Side-chain changes in a minibinder against a PIN domain protein

The target was a PIN domain-containing protein from Pseudomonadota, and the sequence used may represent one domain of it.

Target sequence: MSMVLDTDVMVAALRSPGGASAELLSQVLVGDRTAMASVPLFVEYESVMSRSEHLKAAGAVVADVQNLLDVLAGVIEPVEIRYLWRPQLTDADDDMVLECAANGNARHLVTFNVADFKGPAERFGVRPLTPGQMLKETKP

The site consisted mainly of helices and their adjoining loops, with hydrophobic side chains lying among polar and acidic ones. The starting design was a minibinder of 65 residues that met this surface with two helices.

Starting binder sequence: LQTPKELRDEIQARFRREFEEVLNEAIAKGEVKSKADAFRVLMEFIKSFPPIVRQREKEYAEAHA

Modelled complex:
């Protein structure tokens, strides 16, 4: 039922208001879907979304990111990281997202990088899919 | 005292209710013609949504200190 959002999905929501990522995030905020995050993942969200190239493309300021994440933190299901996995992926940031999904027993990992996650995520019973694919899944 | 889940549910229900009021008003004014417009309304609403989330989490932590 629960899903973890990769950081690229959060960036796309900020930068592309008409896209599937933005729609999915809206559904999480209003309670139509449940998302999960660990503290490390949430720190990454703020760090990456606050980069000047993303703010400029979105027409946003750091405060907009902080306000969004403050609301999200109030509604997202927290995941405690009990076990750190050895790196399974080329990108250490991808390991952090998969770690969150595995520790939280998330059913879905929403990402634009499905191929990078497919093998490793399936070993933990986590299905990687795009934001557009996730929108087609039945709401919980 | 509320549990963490009960607090999250309350915040989410309040957010939904207040956002829907703002969105419906924007729709009635003809300001929402696309999904992008609806998301922009959401982002603008978030700016006015008070930092109650952080304040309530702070109050919860203090109550359990």
């Amino acid at each position: 039922m629960s899903m973890v959002l990769d950081t690229d999905v959060m960036v796309a929501a900020l930068r592309s208001p008409g896209g599937a990522s933005a729609e999915l995030l809206s559904q999480v905020l209003v309670g139509d879907r449940t998302a999960m995050a660990s503290v490390p993942l949430f720190v990454e969200y703020e760090s990456v979304m606050s980069r000047s190239e993303h703010l400029k493309a979105a027409g946003a300021v750091v405060a907009d990111v902080q306000n969004l994440l403050d609301v999200l933190a109030g509604v997202i299901e927290p995941v405690e990281i009990r076990y750190l996995w050895r790196p399974q992926l080329t990108d250490a940031d991808d390991d952090m997202v998969l770690e969150c999904a595995a520790n939280g027993n998330a059913r879905h990992l929403v990402t634009f990088n499905v191929a990078d996650f497919k093998g490793p995520a399936e070993r933990f019973g986590v299905r990687p899919l795009t934001p557009g694919q996730m929108l087609k899944e039945t709401k919980p | 005292l509320q549990t963490p889940k009960e607090l999250r549910d309350e915040i989410q229900a309040r957010f939904r209710r207040e956002f829907e009021e703002v969105l419906n008003e924007a729709i009635a004014k003809g300001e929402v013609k696309s999904k992008a417009d609806a998301f922009r309304v959401l982002m603008e609403f978030i700016k006015s949504f008070p930092p109650i989330v952080r304040q309530r989490e702070k109050e919860y932590a203090e109550a359990h200190a």

On the binder's first helix, Arg8, Gln12, Phe15, Arg16 and Phe19 faced the target's stretch from Val28 to Asp32, along with its Val71, Val75 and Pro78. The binder's second helix ran from the target's Pro17 and Glu23, past its Ser26, to the target helix carrying Asp64, Asn67, Leu68 and Asp70.

All structures and binding effects described here were computed, and none was measured in a laboratory. Each variant carried one change and was compared with the best design up to that point, called the reference.

1. Arg54Lys, in the binder's second helix, left the predicted hold on the target as it was. Neither the arginine nor the lysine made a lasting contact with the target. The change kept a long, positively charged side chain and had no evident interaction to disturb, so the starting design remained the reference.

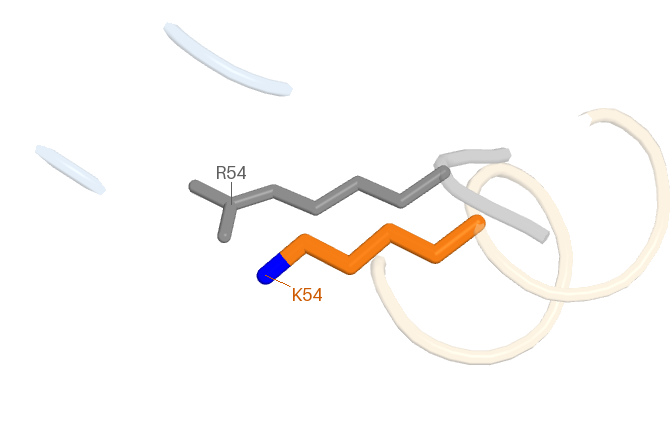
Arg54Lys, with the old binder laid onto the new pose, the old side chain gray and the new one orange; target residues, blue in close-ups, were too distant to be drawn. Only one of the repeated predictions is pictured each time, with dashes for its possible hydrogen bonds; the text follows the consensus of the predictions, so the two can differ.

2. The takeaway for Ala36Val, in the second helix, was that predicted binding deteriorated. Both side chains rested against Pro17 in a target loop, so no lost contact explained the result. Valine is bulkier than alanine and less suited to a helix, and either property may have counted against it. Alanine was retained.

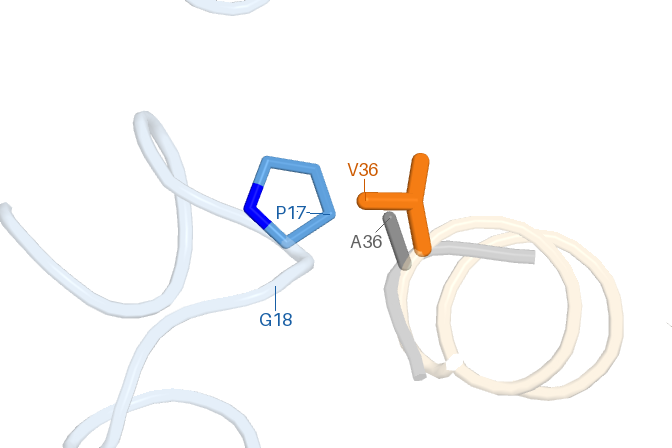
Ala36Val beside the target's Pro17 and Gly18.

3. With Lys47Ser in the second helix, binding was expected to persist unchanged. The lysine had formed a salt bridge with the target's Asp64, whereas the much shorter serine only grazed the target's Asn67. The charge pair apparently contributed little, as often happens when water competes for both partners. The change was not kept.

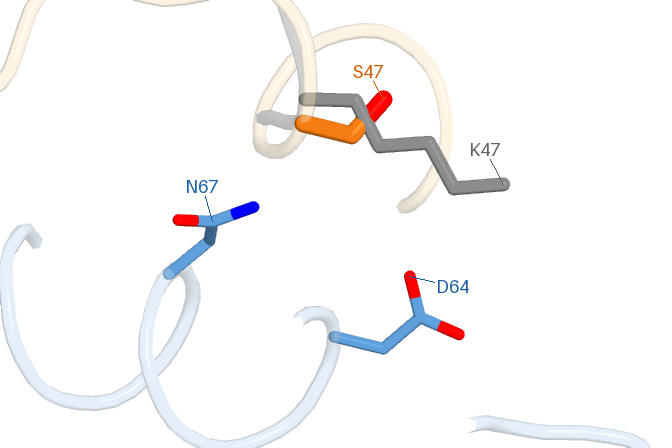
Lys47Ser with the target's Asp64 and Asn67.

4. Leu42Met, in the second helix, made the modelled hold tighter than that of the reference. Methionine lay against the target's Ser26, just as leucine had. The new contacts arose elsewhere, between binder Ile11 and target Val75 and between binder Pro50 and target Asn67. Replacing leucine may have let both helices settle differently, although the local contact did not show why. This variant became the reference.

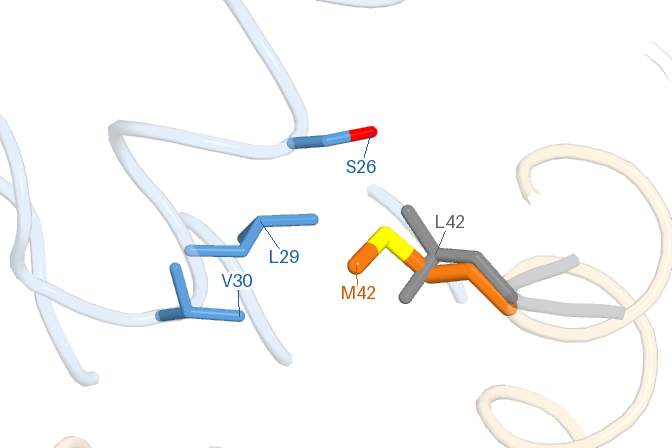
Leu42Met near the target's Ser26, Leu29 and Val30.

5. For Glu57Gln, farther along the second helix, the prediction was that binding improved. Old and new side chains alike only brushed the target's Gly74, so the contacts offered no explanation. Glutamine has nearly the shape of glutamate without its negative charge, which may have eased repulsion from acidic target residues such as Asp70 and Glu77. The change was carried forward with Leu42Met.

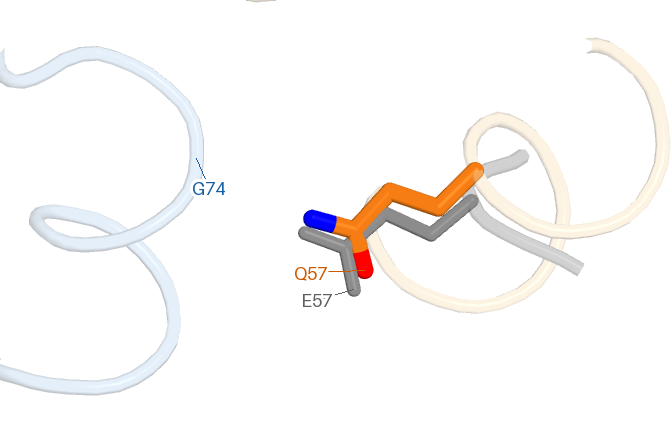
Glu57Gln next to the target's Gly74.

6. When Pro50Ala was applied to the second helix, binding was predicted to strengthen. Proline had touched the target's Asn67, Asp70 and Val71, and alanine kept only Asn67. Nearby, however, binder Val53 now met target Val71, while binder Arg54 gained a hydrogen bond to target Asn67 and lay against target Asp70. Proline lacks the backbone amide hydrogen that a regular helix uses, so its removal plausibly let the next turn sit better on the target. Ala50 joined Met42 and Gln57 in the reference.

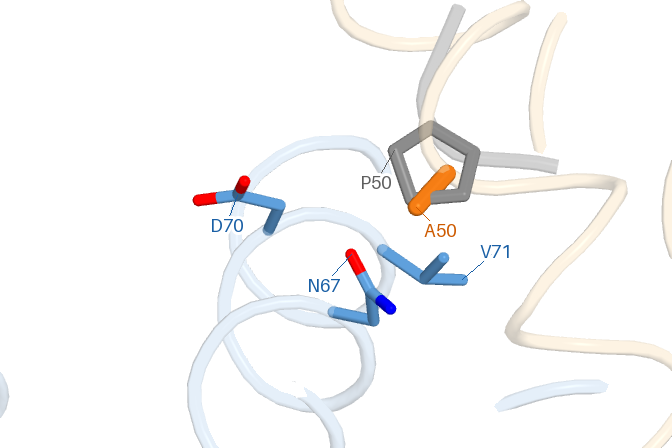
Pro50Ala with the target's Asn67, Asp70 and Val71.

7. Arg54His left the computed grip about where it had been. In this reference, arginine made a hydrogen bond to the target's Asn67 and a salt bridge with its Asp70. Histidine gave up those interactions but stayed against Asp70 and formed a hydrogen bond to it. One polar arrangement seemed able to stand in for the other, and Arg54 stayed.

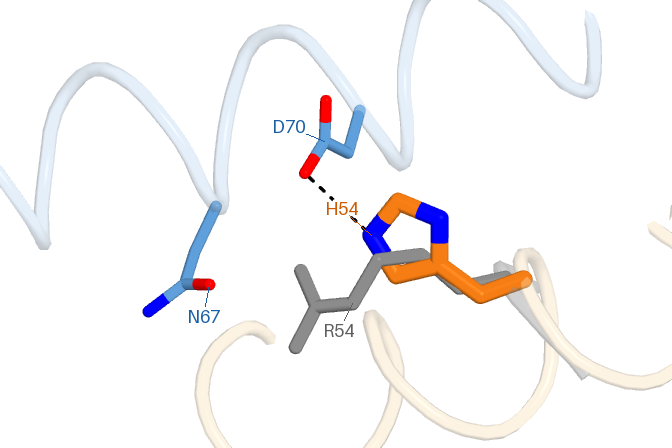
Arg54His beside the target's Asn67 and Asp70.

8. The result for Met43Asn, in the second helix, was that predicted binding held steady. Methionine had made a hydrophobic contact with the target's Leu68, while the shorter, polar asparagine found no stable partner. Binder Ile11 also lost target Val75, binder Phe39 traded target Ala13 for Ser26, and binder Lys47 regained a salt bridge with target Asp64. These gains and losses may have cancelled out. The reference kept Met43.

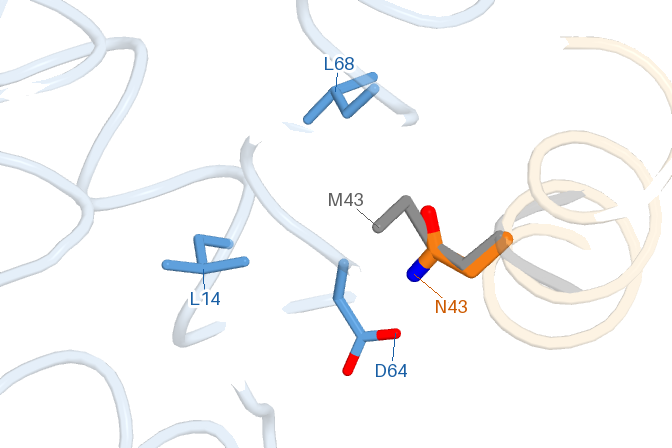
Met43Asn with the target's Leu14, Asp64 and Leu68.

9. With Met42Ile in place, the association was expected to remain much the same. Isoleucine preserved the contact with the target's Ser26 and added its Leu29, a natural partner for a hydrophobic side chain. Binder Gln12 moved its hydrogen bond from the backbone of target Val28 to that of Leu29, binder Phe39 reached target Leu25, and binder Arg16 stopped resting on target Val30. The rearrangement brought no clear advantage and was not adopted.

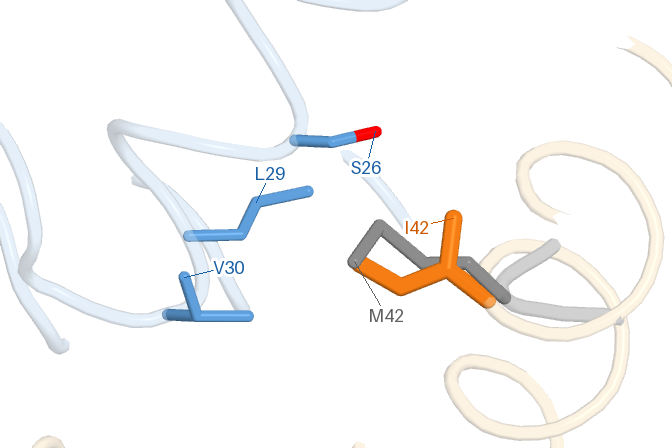
Met42Ile near the target's Ser26, Leu29 and Val30.

10. Phe39Met, in the second helix, left the predicted hold neither tighter nor looser. The aromatic ring had covered the target's Ala13, Pro17 and Ala22. Methionine kept Pro17 and Ala22, while binder Ile11 slipped away from target Val75. A flexible nonpolar chain appeared to serve this patch about as well as a ring, and Phe39 remained.

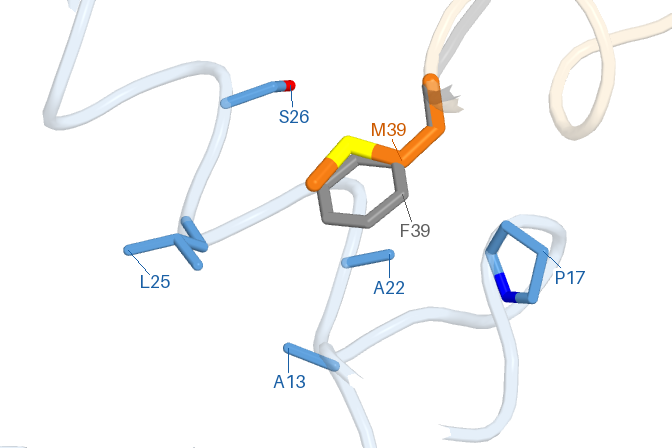
Phe39Met among the target's Ala13, Pro17, Ala22, Leu25 and Ser26.

11. The takeaway for Phe39Gln was that modelled binding stayed level. Like methionine, glutamine lay against the target's Pro17 and Ala22 and gave up the ring's contact with its Ala13. Glutamine ends in a polar amide, but its methylene groups may have supplied enough surface for these small target residues. The reference did not change.

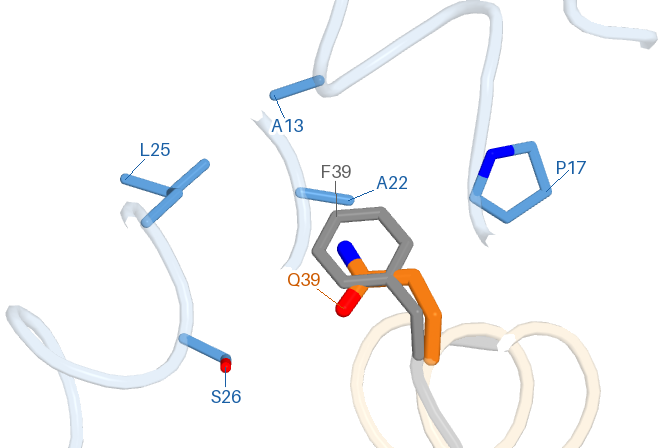
Phe39Gln among the target's Ala13, Pro17, Ala22, Leu25 and Ser26.

12. When Phe19Met was made in the first helix, binding was predicted to carry on as before. By this stage the phenylalanine only skimmed the target's Val30, and methionine had no consistent target contact. Elsewhere, binder Met42 picked up target Leu29. Position 19 probably lay too near the edge of the interface for this exchange to matter, and the change was set aside.

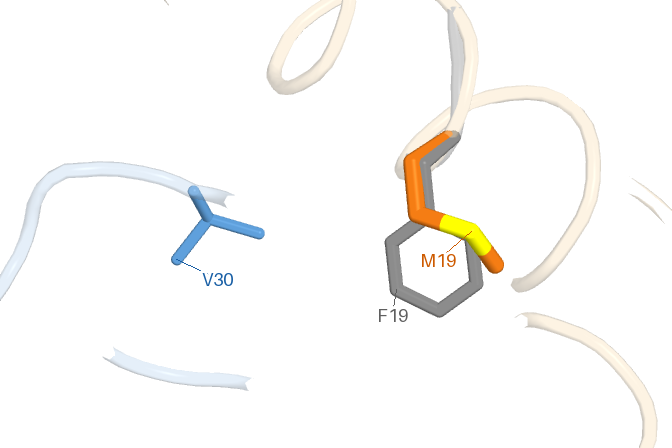
Phe19Met beside the target's Val30.

13. Met42Thr left the computed hold comparable to that of the reference. Where methionine had pressed against the target's Ser26, the smaller threonine made only glancing contact with that residue and with target Leu29. Because threonine and isoleucine both matched methionine, the earlier gain was hard to attribute to length or hydrophobicity, and it may have owed more to the removal of leucine. Met42 was kept.

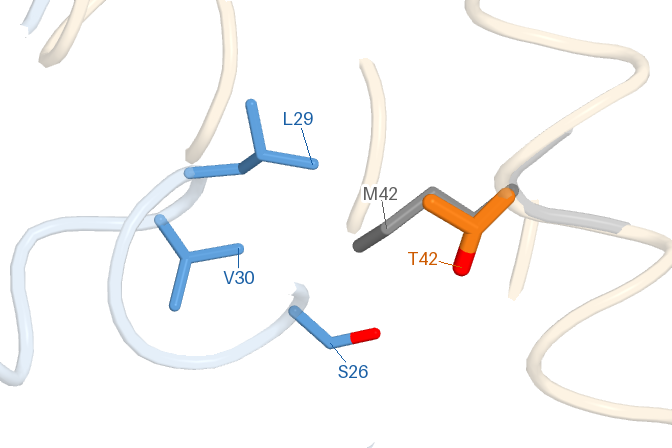
Met42Thr near the target's Ser26, Leu29 and Val30.

14. For Phe15Ile, in the first helix, predicted binding held steady. Phenylalanine had spanned the target's Leu29, Val30 and Val71, whereas isoleucine reached only Val30. Meanwhile, binder Met42 met target Leu29 and binder Ile46 met target Val71. These neighbors may have compensated by covering the hydrophobic surface that the ring had vacated. Phe15 stayed in the reference.

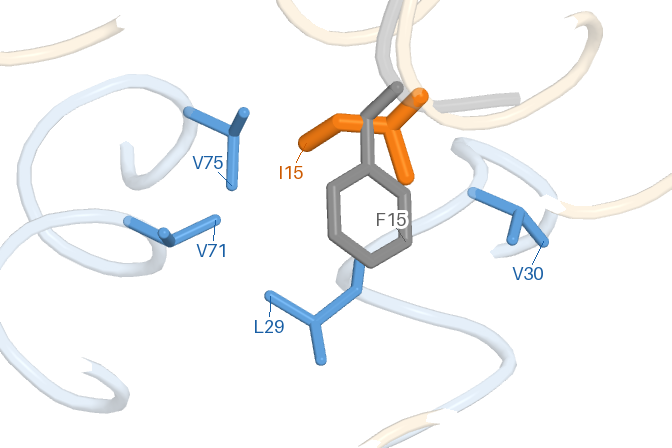
Phe15Ile with the target's Leu29, Val30, Val71 and Val75.

15. With Arg8Leu, early in the first helix, binding strength was expected to stay about the same. Arginine had stretched along the target's Val75, Glu77 and Pro78, and leucine instead sat against its Gly74, Val75 and Ile76. Binder Met42 gained target Leu29, while binder Arg16 lost its packing against target Val30. The arginine had formed no salt bridge, so it may have served mainly as a packing surface, which leucine could also offer. The change was not carried forward.

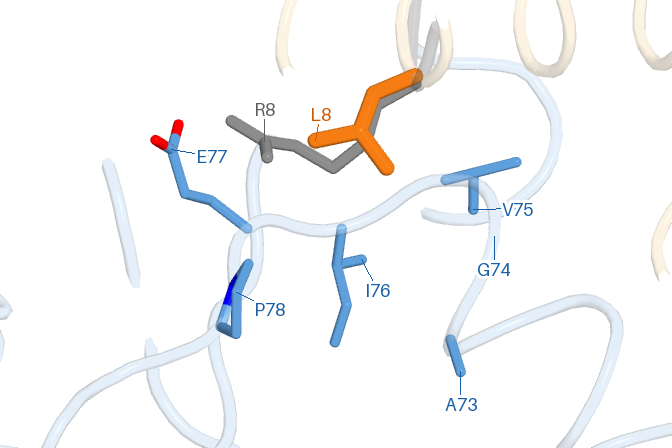
Arg8Leu alongside the target's stretch from Ala73 to Pro78.

16. Arg16Leu, in the first helix, left the modelled grip as it was. Arginine had leaned on the target's Val30, donated a hydrogen bond to that residue's backbone and formed a salt bridge with target Asp32. Leucine kept only the nonpolar contact with Val30, which suggested that the polar interactions gave little net benefit. The reference retained arginine.

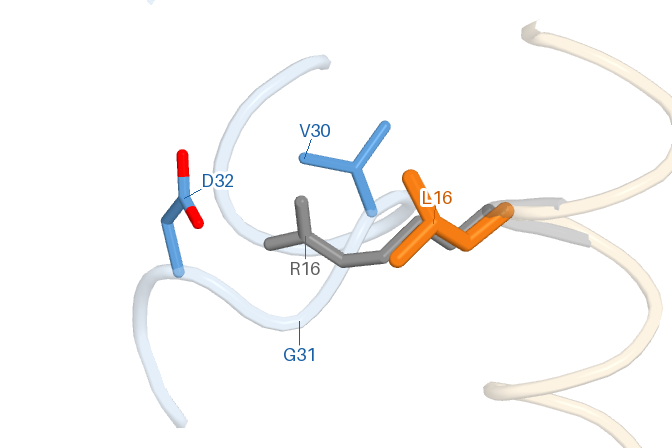
Arg16Leu with the target's Val30, Gly31 and Asp32.

17. The prediction for Arg16Trp was that binding neither improved nor deteriorated. Tryptophan rested on the target's Val30 without arginine's hydrogen bond or its salt bridge to target Asp32. There seemed to be room for a large ring, but the extra bulk found no additional partner, and the change was not kept.

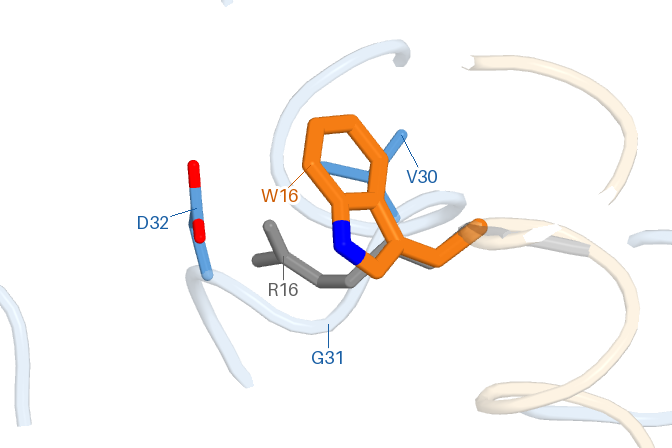
Arg16Trp beside the target's Val30, Gly31 and Asp32.

18. When Arg16Lys was applied, binding was expected to persist unchanged. Lysine preserved the positive charge and the contact with target Val30, yet it reproduced neither the backbone hydrogen bond nor the salt bridge with target Asp32. Every side chain tried here touched Val30, so that contact may have been all the position needed. Arg16 remained.

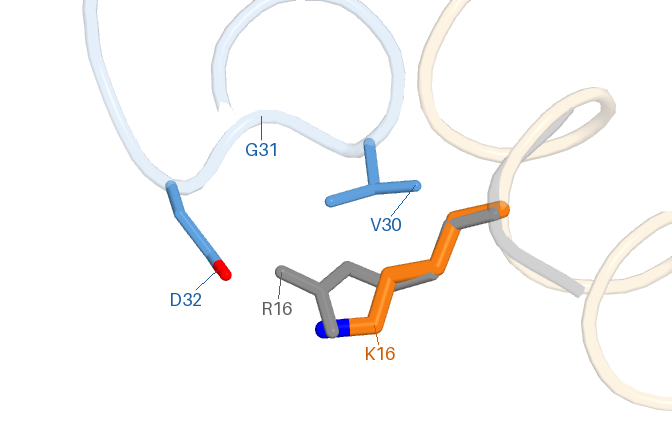
Arg16Lys near the target's Val30, Gly31 and Asp32.

The best design overall was variant 6, which combined Leu42Met, Glu57Gln and Pro50Ala, all in the second helix. It was predicted to bind far better than the starting design, and its interface was modelled with confidence.

Final binder sequence: LQTPKELRDEIQARFRREFEEVLNEAIAKGEVKSKADAFRVMMEFIKSFAPIVRQRQKEYAEAHA

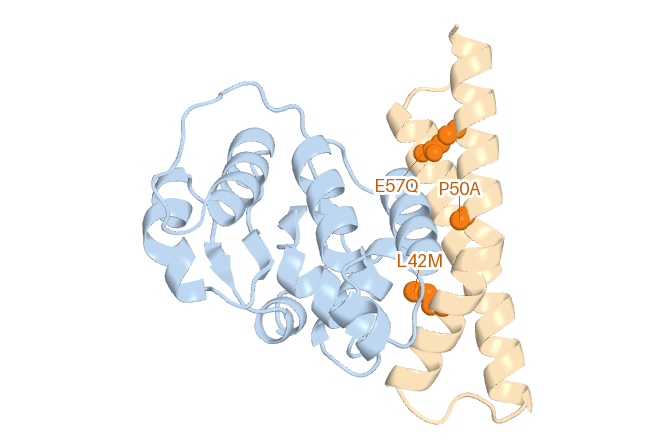
The whole final complex, with the target pale blue, the binder pale orange and the changed binder side chains Met42, Ala50 and Gln57 as orange spheres.

Taken together, the predictions favored a binder that covered the target's hydrophobic surface with both helices. On the first helix, Ile11, Gln12 and Phe15 covered the region around target Leu29, Val30, Val71 and Val75, with Gln12 also bonding to the target backbone. On the second, the nonpolar Met43, Ile46, Phe49 and Val53 met target Leu68 and Val71. Binder positions 11, 12, 46, 49 and 53 were never varied, so their importance was inferred from contacts alone.

The clearest predicted preferences in the binder were for a small alanine over valine at 36, methionine over leucine at 42, helix-friendly alanine over proline at 50, and neutral glutamine over glutamate at 57. Isoleucine and threonine did about as well as methionine at 42. Position 54 accepted arginine or histidine as a polar partner for target Asp70, while positions 8, 15, 16 and 39 tolerated different side chains that still lay against the target. The salt bridges to target Asp32 and Asp64 each appeared dispensable, as did the contact made by binder Met43. What the predictions argued against was branched bulk at 36 beside target Pro17, leucine at 42, a proline interrupting the helix at 50 and, probably, a negative charge at 57.